The target is the bifunctional protein PyrR from a Myxococcales bacterium.

Target sequence: MQLVNERILIDATALGRVVRRMAVETIEKSEGLDNLVLVGIHTGGVHLCERIANAIEEVEGERPNSGRIDITLYRDDAFLGLPRPVIGETRIPNDSIAGKTVVLVDDVLFTGRTVRAALNALLDFGRPSKILLAVLVDRGRRELPVQADIVGYNVTTGPMHVVEAELKESGGTDQVVLYKRRTDAQEGGA

Starting binder sequence: MKVVHSVIDAKSSEELIEKLREFLEENFSEELAEEVVRRIKSRVGGEGQNIPIVFQYEGDVHLVVPFLGISEEVKERLLKRYLRIVKKKASQ

Co-folded model of the target and the binder:
């Protein structure tokens, strides 16, 4: 299977502006920093979360509490023949989100299954007063009743599309790219 | 197959890595220990961390959970949740 670049949704210059807007929206919806905890979904959400935290610090003069959550075990994929270990990693400030406004951060919202898993994982750390969802891209095609409160960029995609946020932290060029998949049927003529 | 679990408590990243490596080498293999440690080294840091590790070994499913600076209450809750998830998946 090969991915073909169809178009750039957000280039590097625009990405900075989008992140700054999301940071301002986060401050407004959380009504300040006092009870705010940002939680990035590993991996792509973690880098975006750090960028949002940086932008909040620029605006407010202080950095919000932040953590990360790894949803690997919470996915509904089967454990069919585990040739390699499955490893998760989660870190929540003070081991608790009780009474906090949590802003869950991910890079791309697709089916909603990643968000569902992250919500389940968060509950192990207490009952927050509320949870908001911030995503850099909403690509549509939901399979669960999940919606983001803060969206960087909206796009409607088809079943053969892939959206990737290619951040510098992960070796990318700070772009969000829409790719189209070529299937074995398309590639192999059947 | 059955699910077997183990807990590793640590107060620092260095202690966590050392204890985890020793545990995996003594109970499983140097190859497994090297792979797991290599994959988690860049992710270990900061208090309030837990790293559930799941693998198959000699017909059983193993759940090994290093905890770094996590309270007993949260630790018990997490372990209970992880065991339920792993047992459900292992029965598939």
């Amino acid at each position: 299977m090969q991915l073909v670049n169809e178009r750039i949704l957000i280039d590097a210059t625009a990405l900075g502006r989008v992140v700054r807007r999301m940071a301002v929206e986060t401050i407004e919806k959380s009504e300040g920093l006092d009870n705010l905890v940002l939680v990035g979904i590993h991996t792509g959400g973690v880098h975006l979360c750090e960028r949002i935290a940086n932008a909040i610090e620029e605006v407010e003069g202080e950095r919000p509490n932040s953590g990360r959550i790894d949803i690997t075990l919470y996915r509904d994929d089967a454990f069919l023949g585990l040739p390699r270990p499955v490893i998760g990693e989660t870190r929540i400030p003070n081991d608790s989100i009780a009474g906090k406004t949590v802003v869950l951060v991910d890079d791309v919202l697709f089916t909603g299954r990643t968000v569902r898993a992250a919500l389940n994982a968060l509950l192990d750390f207490g009952r927050p007063s509320k949870i908001l969802l911030a995503v850099l891209v909403d690509r549509g095609r939901r399979e669960l009743p999940v919606q983001a409160d803060i969206v960087g960029y909206n796009v409607t995609t088809g079943p053969m599309h892939v959206v990737e946020a290619e951040l510098k932290e992960s070796g990318g060029t700070d772009q969000v790219v829409l790719y189209k998949r070529r299937t074995d049927a398309q590639e192999g003529g059947a | 197959m059955k699910v077997v679990h183990s807990v590793i408590d640590a107060k620092s990243s260095e202690e966590l890595i050392e204890k985890l490596r020793e545990f995996l080498e003594e109970n499983f293999s140097e190859e497994l220990a090297e792979e797991v440690v290599r994959r988690i080294k860049s992710r270990v840091g900061g208090e309030g961390q837990n790293i559930p590790i799941v693998f198959q070994y000699e017909g059983d499913v193993h759940l090994v959970v290093p905890f770094l600076g996590i309270s007993e209450e949260v630790k018990e809750r997490l372990l209970k949740r992880y065991l339920r998830i792993v047992k459900k998946k292992a029965s598939q």

All structures and outcomes here come from comparing computed predictions, and none is measured.

## Mutant 1: I53->E

Given I53->E, the mutant is expected to bind far less well than the starting design, which remains the current lead. I53, in the binder's second strand, rests against target I87. With glutamate there, no reliable complex is predicted. The likely cause is the cost of placing a charge against a hydrocarbon side chain.

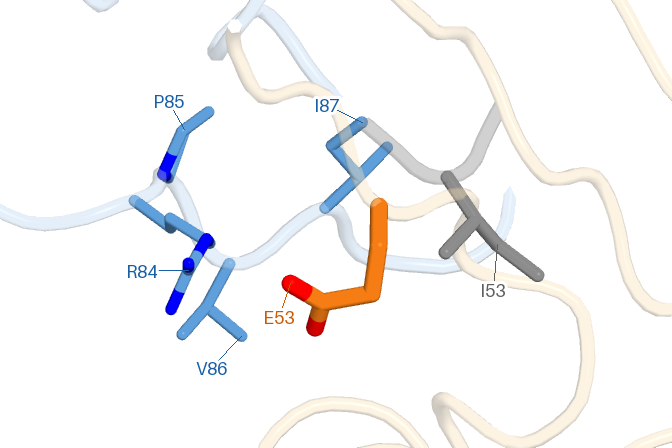
I53->E near target R84, P85, V86 and I87, with the old side chain gray, the new one orange and target residues blue. In every panel, a dashed line is a polar contact in that particular model; the text follows the consensus of the predictions, so the two can differ.

## Mutant 2: R77->N

Built from the current lead, the R77->N mutant is predicted to be the weaker binder. R77, in the binder's third helix, hydrogen-bonds to the backbone of target D124. Asparagine only grazes that residue, probably because it is too short. A new contact between binder V36 and target I87 does not make up the loss.

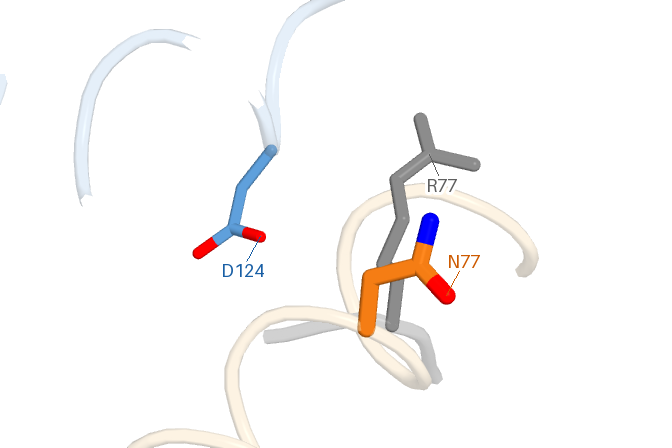
R77->N beside target D124.

## Mutant 3: R39->Q

With R39->Q, predicted binding is essentially unaffected, and the substitution is not kept. R39, in the binder's second helix, touches target I87 and hydrogen-bonds to the backbone of target P85, but lies near the positive target R84. Glutamine retains only the I87 contact. Relief of charge repulsion may offset the lost hydrogen bond.

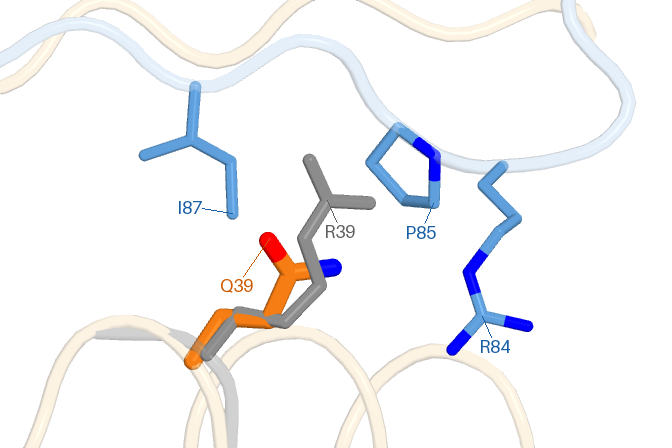
R39->Q with target R84, P85 and I87.

## Mutant 4: Q49->Y, P52->T, R77->H

When Q49->Y, P52->T and R77->H are introduced into the current lead, predicted binding declines sharply. In the lead, Q49 hydrogen-bonds to target E89, P52 sits against target L73 and pairs its backbone with target G88, and R77 bonds to the backbone of target D124. The mutant cannot be placed on the target with confidence, so its contacts cannot show which substitution is responsible.

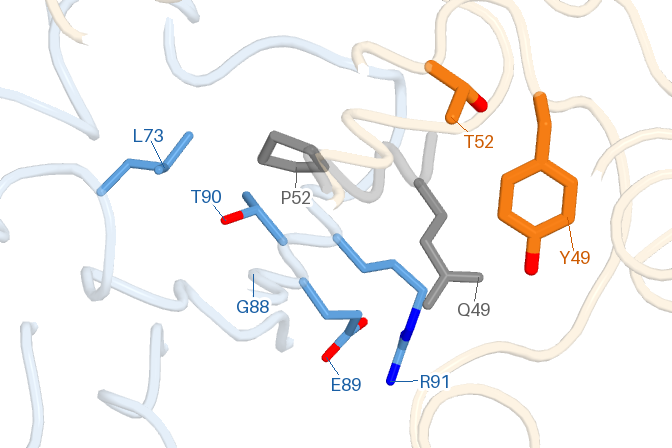
Q49->Y and P52->T, overlaid on the lead's pose, with target L73, G88, E89, T90 and R91.

## Mutant 5: R39->F, N50->D, V74->L

Together, R39->F, N50->D and V74->L are a large loss for predicted binding, leaving no dependable bound structure. In the lead, R39 bonds to the backbone of target P85, N50 pairs its backbone with target T90, and V74 in the third helix touches target D95 and F125. Aspartate is a poor strand former and could weaken the pairing, but its effect is not isolated.

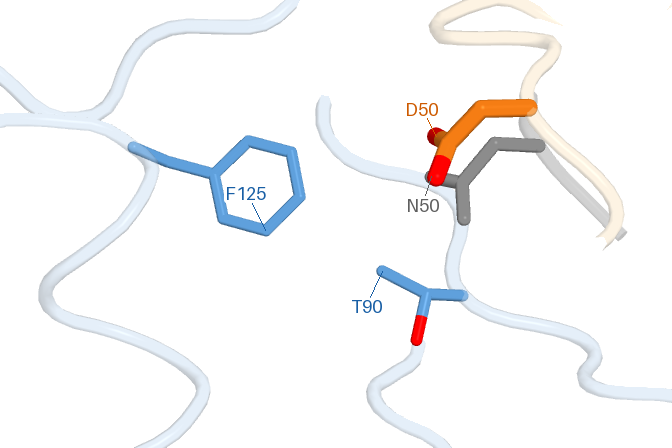
N50->D with target T90 and F125.

## Mutant 6: P52->E

Given P52->E, the mutant is expected to fall far short of the current lead. Binder P52 contacts target L73 and G88, whereas the glutamate mutant has no convincing placement. Target D70 lies nearby, so a negative charge here may be repelled, besides being poorly suited to the leucine surface.

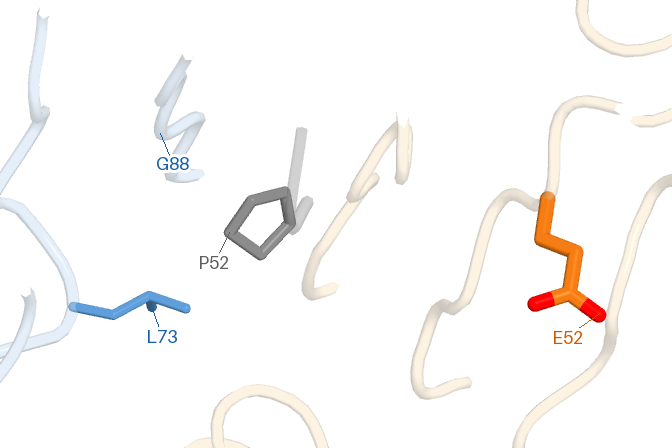
P52->E, overlaid on the lead's pose, with target L73 and G88.

## Mutant 7: R39->Y, P52->D, I85->Y

The mutant carrying R39->Y, P52->D and I85->Y is modelled as a much weaker binder than the current lead, and its position on the target is uncertain. In the lead, R39 meets target P85 and I87, P52 meets target L73 and G88, and I85 in the third helix meets target Y74. An acid at binder position 52 recalls P52->E, although either bulky tyrosine could also contribute.

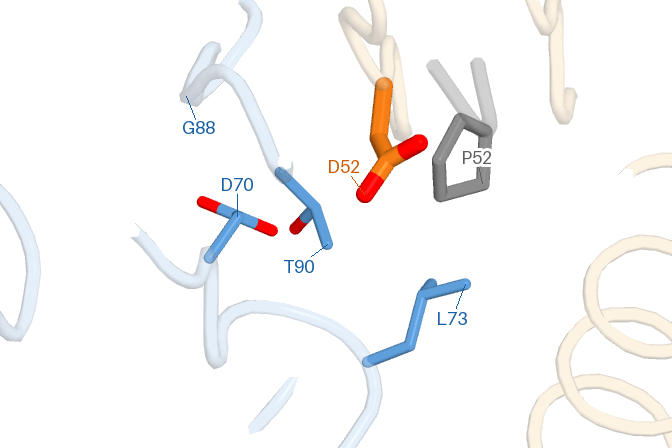
P52->D with target D70, L73, G88 and T90.

## Mutant 8: E35->M

With E35->M, predicted binding suffers. E35, in the binder's second helix, forms a salt bridge with target R84 and leans on target P85. Methionine preserves the proline contact but has no charge to pair with arginine, which suggests that the salt bridge is what makes glutamate useful here.

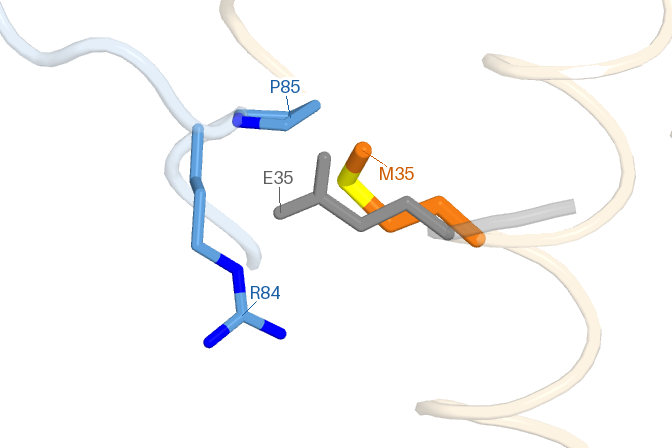
E35->M beside target R84 and P85.

## Mutant 9: V36->W, I51->S, I70->R

When V36->W, I51->S and I70->R enter the current lead, computed binding falls steeply. The original binder residues lie against the target: helical V36 on P85, strand residue I51 on E89 and loop residue I70 on D95. No trustworthy complex emerges for the mutant. Tryptophan may crowd its site and serine may give up packing, but the effects cannot be separated.

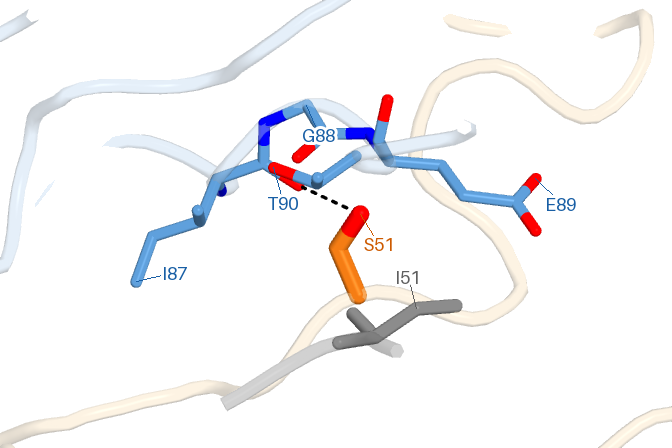
I51->S with target I87, G88, E89 and T90.

## Mutant 10: E47->D, P52->K, I70->F

The combination of E47->D, P52->K and I70->F is a large gain for predicted binding, and this mutant becomes the current lead. Binder K52 keeps the contacts with target L73 and G88 and adds a hydrogen bond to target T90. Its positive charge plausibly suits the neighborhood of target D70, consistent with the losses seen with acids at this position.

Binder F70 still touches target D95 and now reaches target F125, a natural partner for an aromatic ring. Binder loop residue 47 only brushes the target before and after, and a hydrogen bond from the backbone of binder G45 to target R91 disappears. K52 and F70 offer the clearest explanations, but neither is tested alone.

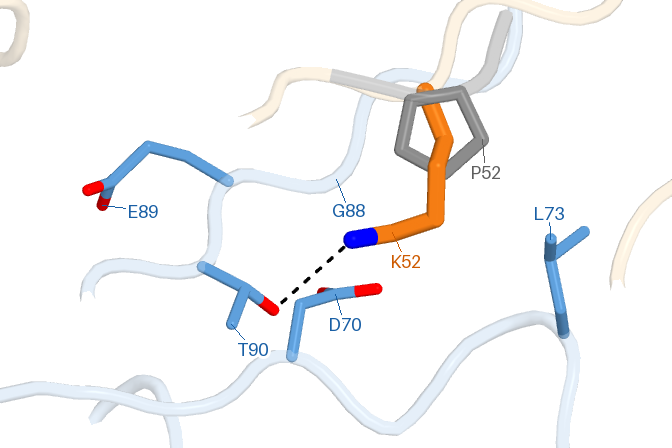
P52->K with target D70, L73, G88, E89 and T90.

## Mutant 11: R39->Q, F55->Y, R81->L

Given R39->Q, F55->Y and R81->L, the mutant is expected to trail the current lead by a wide margin. In the binder's third helix, L81 still touches target D124 but lacks arginine's salt bridge to it and its contact with target Y74. In the binder's strand, Y55 retains target P85 and adds target R84, while binder Q39 again keeps only target I87. Since R39->Q alone is neutral in the starting design, suspicion falls on the other two, particularly the lost salt bridge.

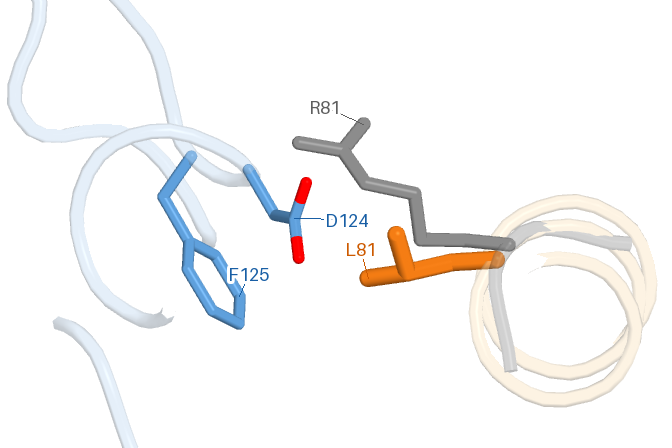
R81->L, with the lead overlaid on the mutant's pose, near target D124 and F125.

## Mutant 12: K89->P

Built from the current lead, the K89->P mutant is predicted to be by far the weaker binder. K89, late in the binder's third helix, lies against target L73 and F79 and hydrogen-bonds to the backbone of target R75. Proline makes no lasting contact and may distort the helix. Consistent with this, binder R81 loses target Y74 and binder Y82 loses target L73, although binder V54 picks up that leucine.

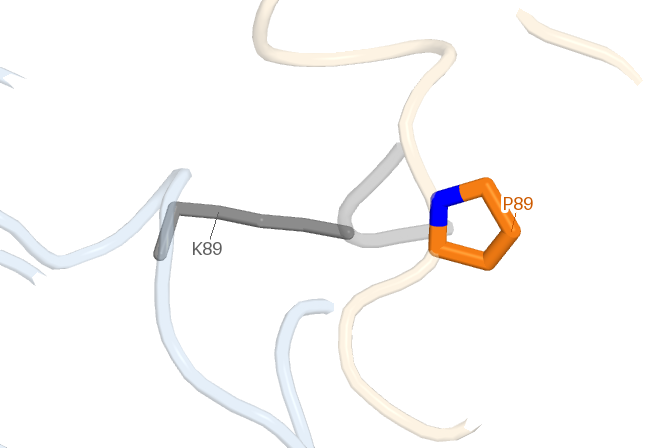
K89->P, with the lead overlaid on the mutant's pose and no target residue close enough to draw.

## Mutant 13: E35->F, N50->E, Q56->M

With E35->F, N50->E and Q56->M, modelled binding suffers badly, and no bound arrangement is well supported. In the lead, E35 pairs with the charge of target R84, N50 pairs with the backbone of target T90, and strand residue Q56 skims target G81. Phenylalanine cannot form the salt bridge, which probably explains part of the loss, as with E35->M. The share of the other substitutions is unknown.

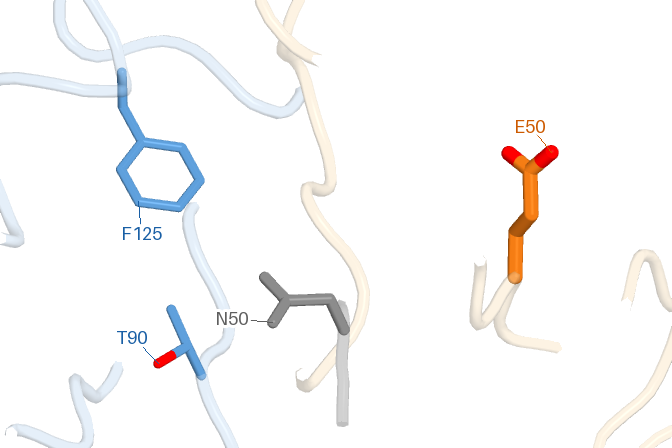
N50->E, overlaid on the lead's pose, with target T90 and F125.

## Mutant 14: N50->V

When N50->V is introduced, predicted binding improves, and the mutant becomes the current lead. Binder V50 maintains the backbone hydrogen bond with target T90 and adds packing against it, while binder R81 loses touch with target Y74. Valine's branched side chain favors an extended backbone, so it may steady the strand as well as enlarge the contact.

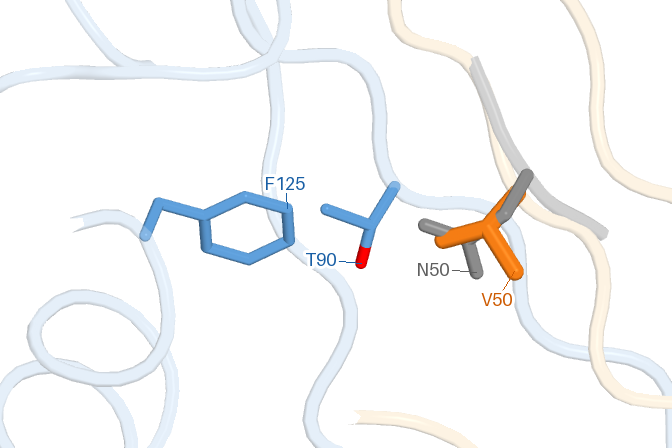
N50->V with target T90 and F125.

## Mutant 15: R39->V, G45->Q, F55->H

Combined, R39->V, G45->Q and F55->H are a heavy loss for predicted binding. In the lead, R39 engages target P85 and I87, loop residue G45 scarcely reaches target R91, and F55 covers target P85. Histidine may be too polar to replace that phenylalanine, but the mutant has no reliable placement, so the contacts leave the cause open.

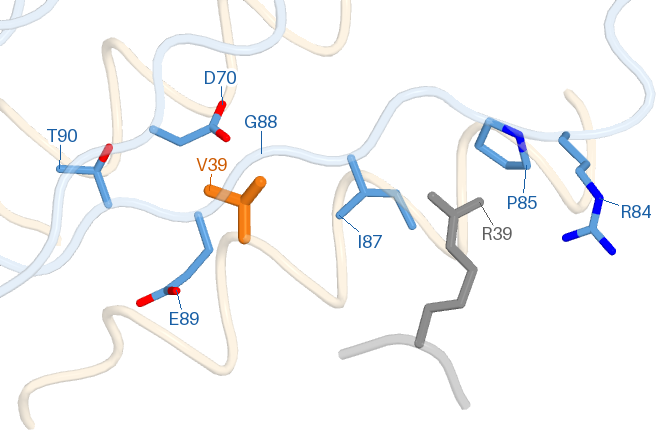
R39->V, overlaid on the lead's pose, with target residues including R84, P85 and I87.

## Mutant 16: Q56->W

Given Q56->W, the mutant is expected to bind far more weakly than the current lead. In this lead, Q56 rests on target L80 and hydrogen-bonds to the backbone of target G81. The tryptophan mutant yields no credible complex, perhaps because its large, rigid ring cannot fit against this target loop and reproduce the bond.

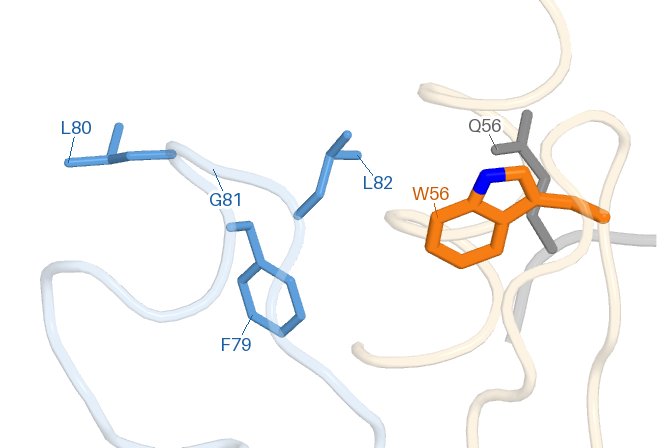
Q56->W with target F79, L80, G81 and L82.

## The resulting design

The best design is mutant 14, which carries E47->D, N50->V, P52->K and I70->F. It is predicted to bind far better than the starting design, with a confidently modelled interface.

Final binder sequence: MKVVHSVIDAKSSEELIEKLREFLEENFSEELAEEVVRRIKSRVGGDGQVIKIVFQYEGDVHLVVPFLGFSEEVKERLLKRYLRIVKKKASQ

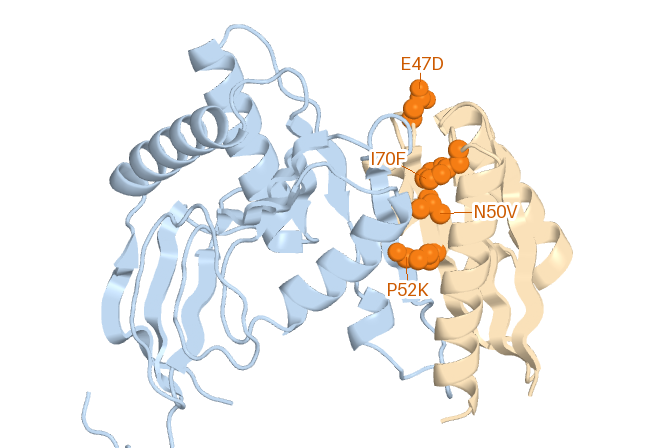
The final complex, with the target pale blue, the binder pale orange and the substituted side chains as orange spheres.

The predictions favor a binder strand that pairs its backbone with target V86, G88, T90 and I92. Along this binder strand, they favor valine at 50, hydrophobic residues at 53 and 55 facing target I87 and P85, and glutamine over tryptophan at 56. Lysine appears to suit position 52, where it forms a salt bridge with target D70 in the final model.

Around the strand, the favored binder has an acid at 35 for target R84, arginines at 77 and 81 for target D124, and lysine at 89 against target F79. Phenylalanine at binder position 70 adds contact with target F125. The evidence for binder K52, F55, F70 and R81 comes from combined substitutions and is therefore less direct. Binder position 39 tolerates glutamine in the starting design.

The predictions argue against acids at binder positions 52 and 53, a shorter side chain at 77, loss of the charge at 35, a bulky ring at 56 and proline at 89.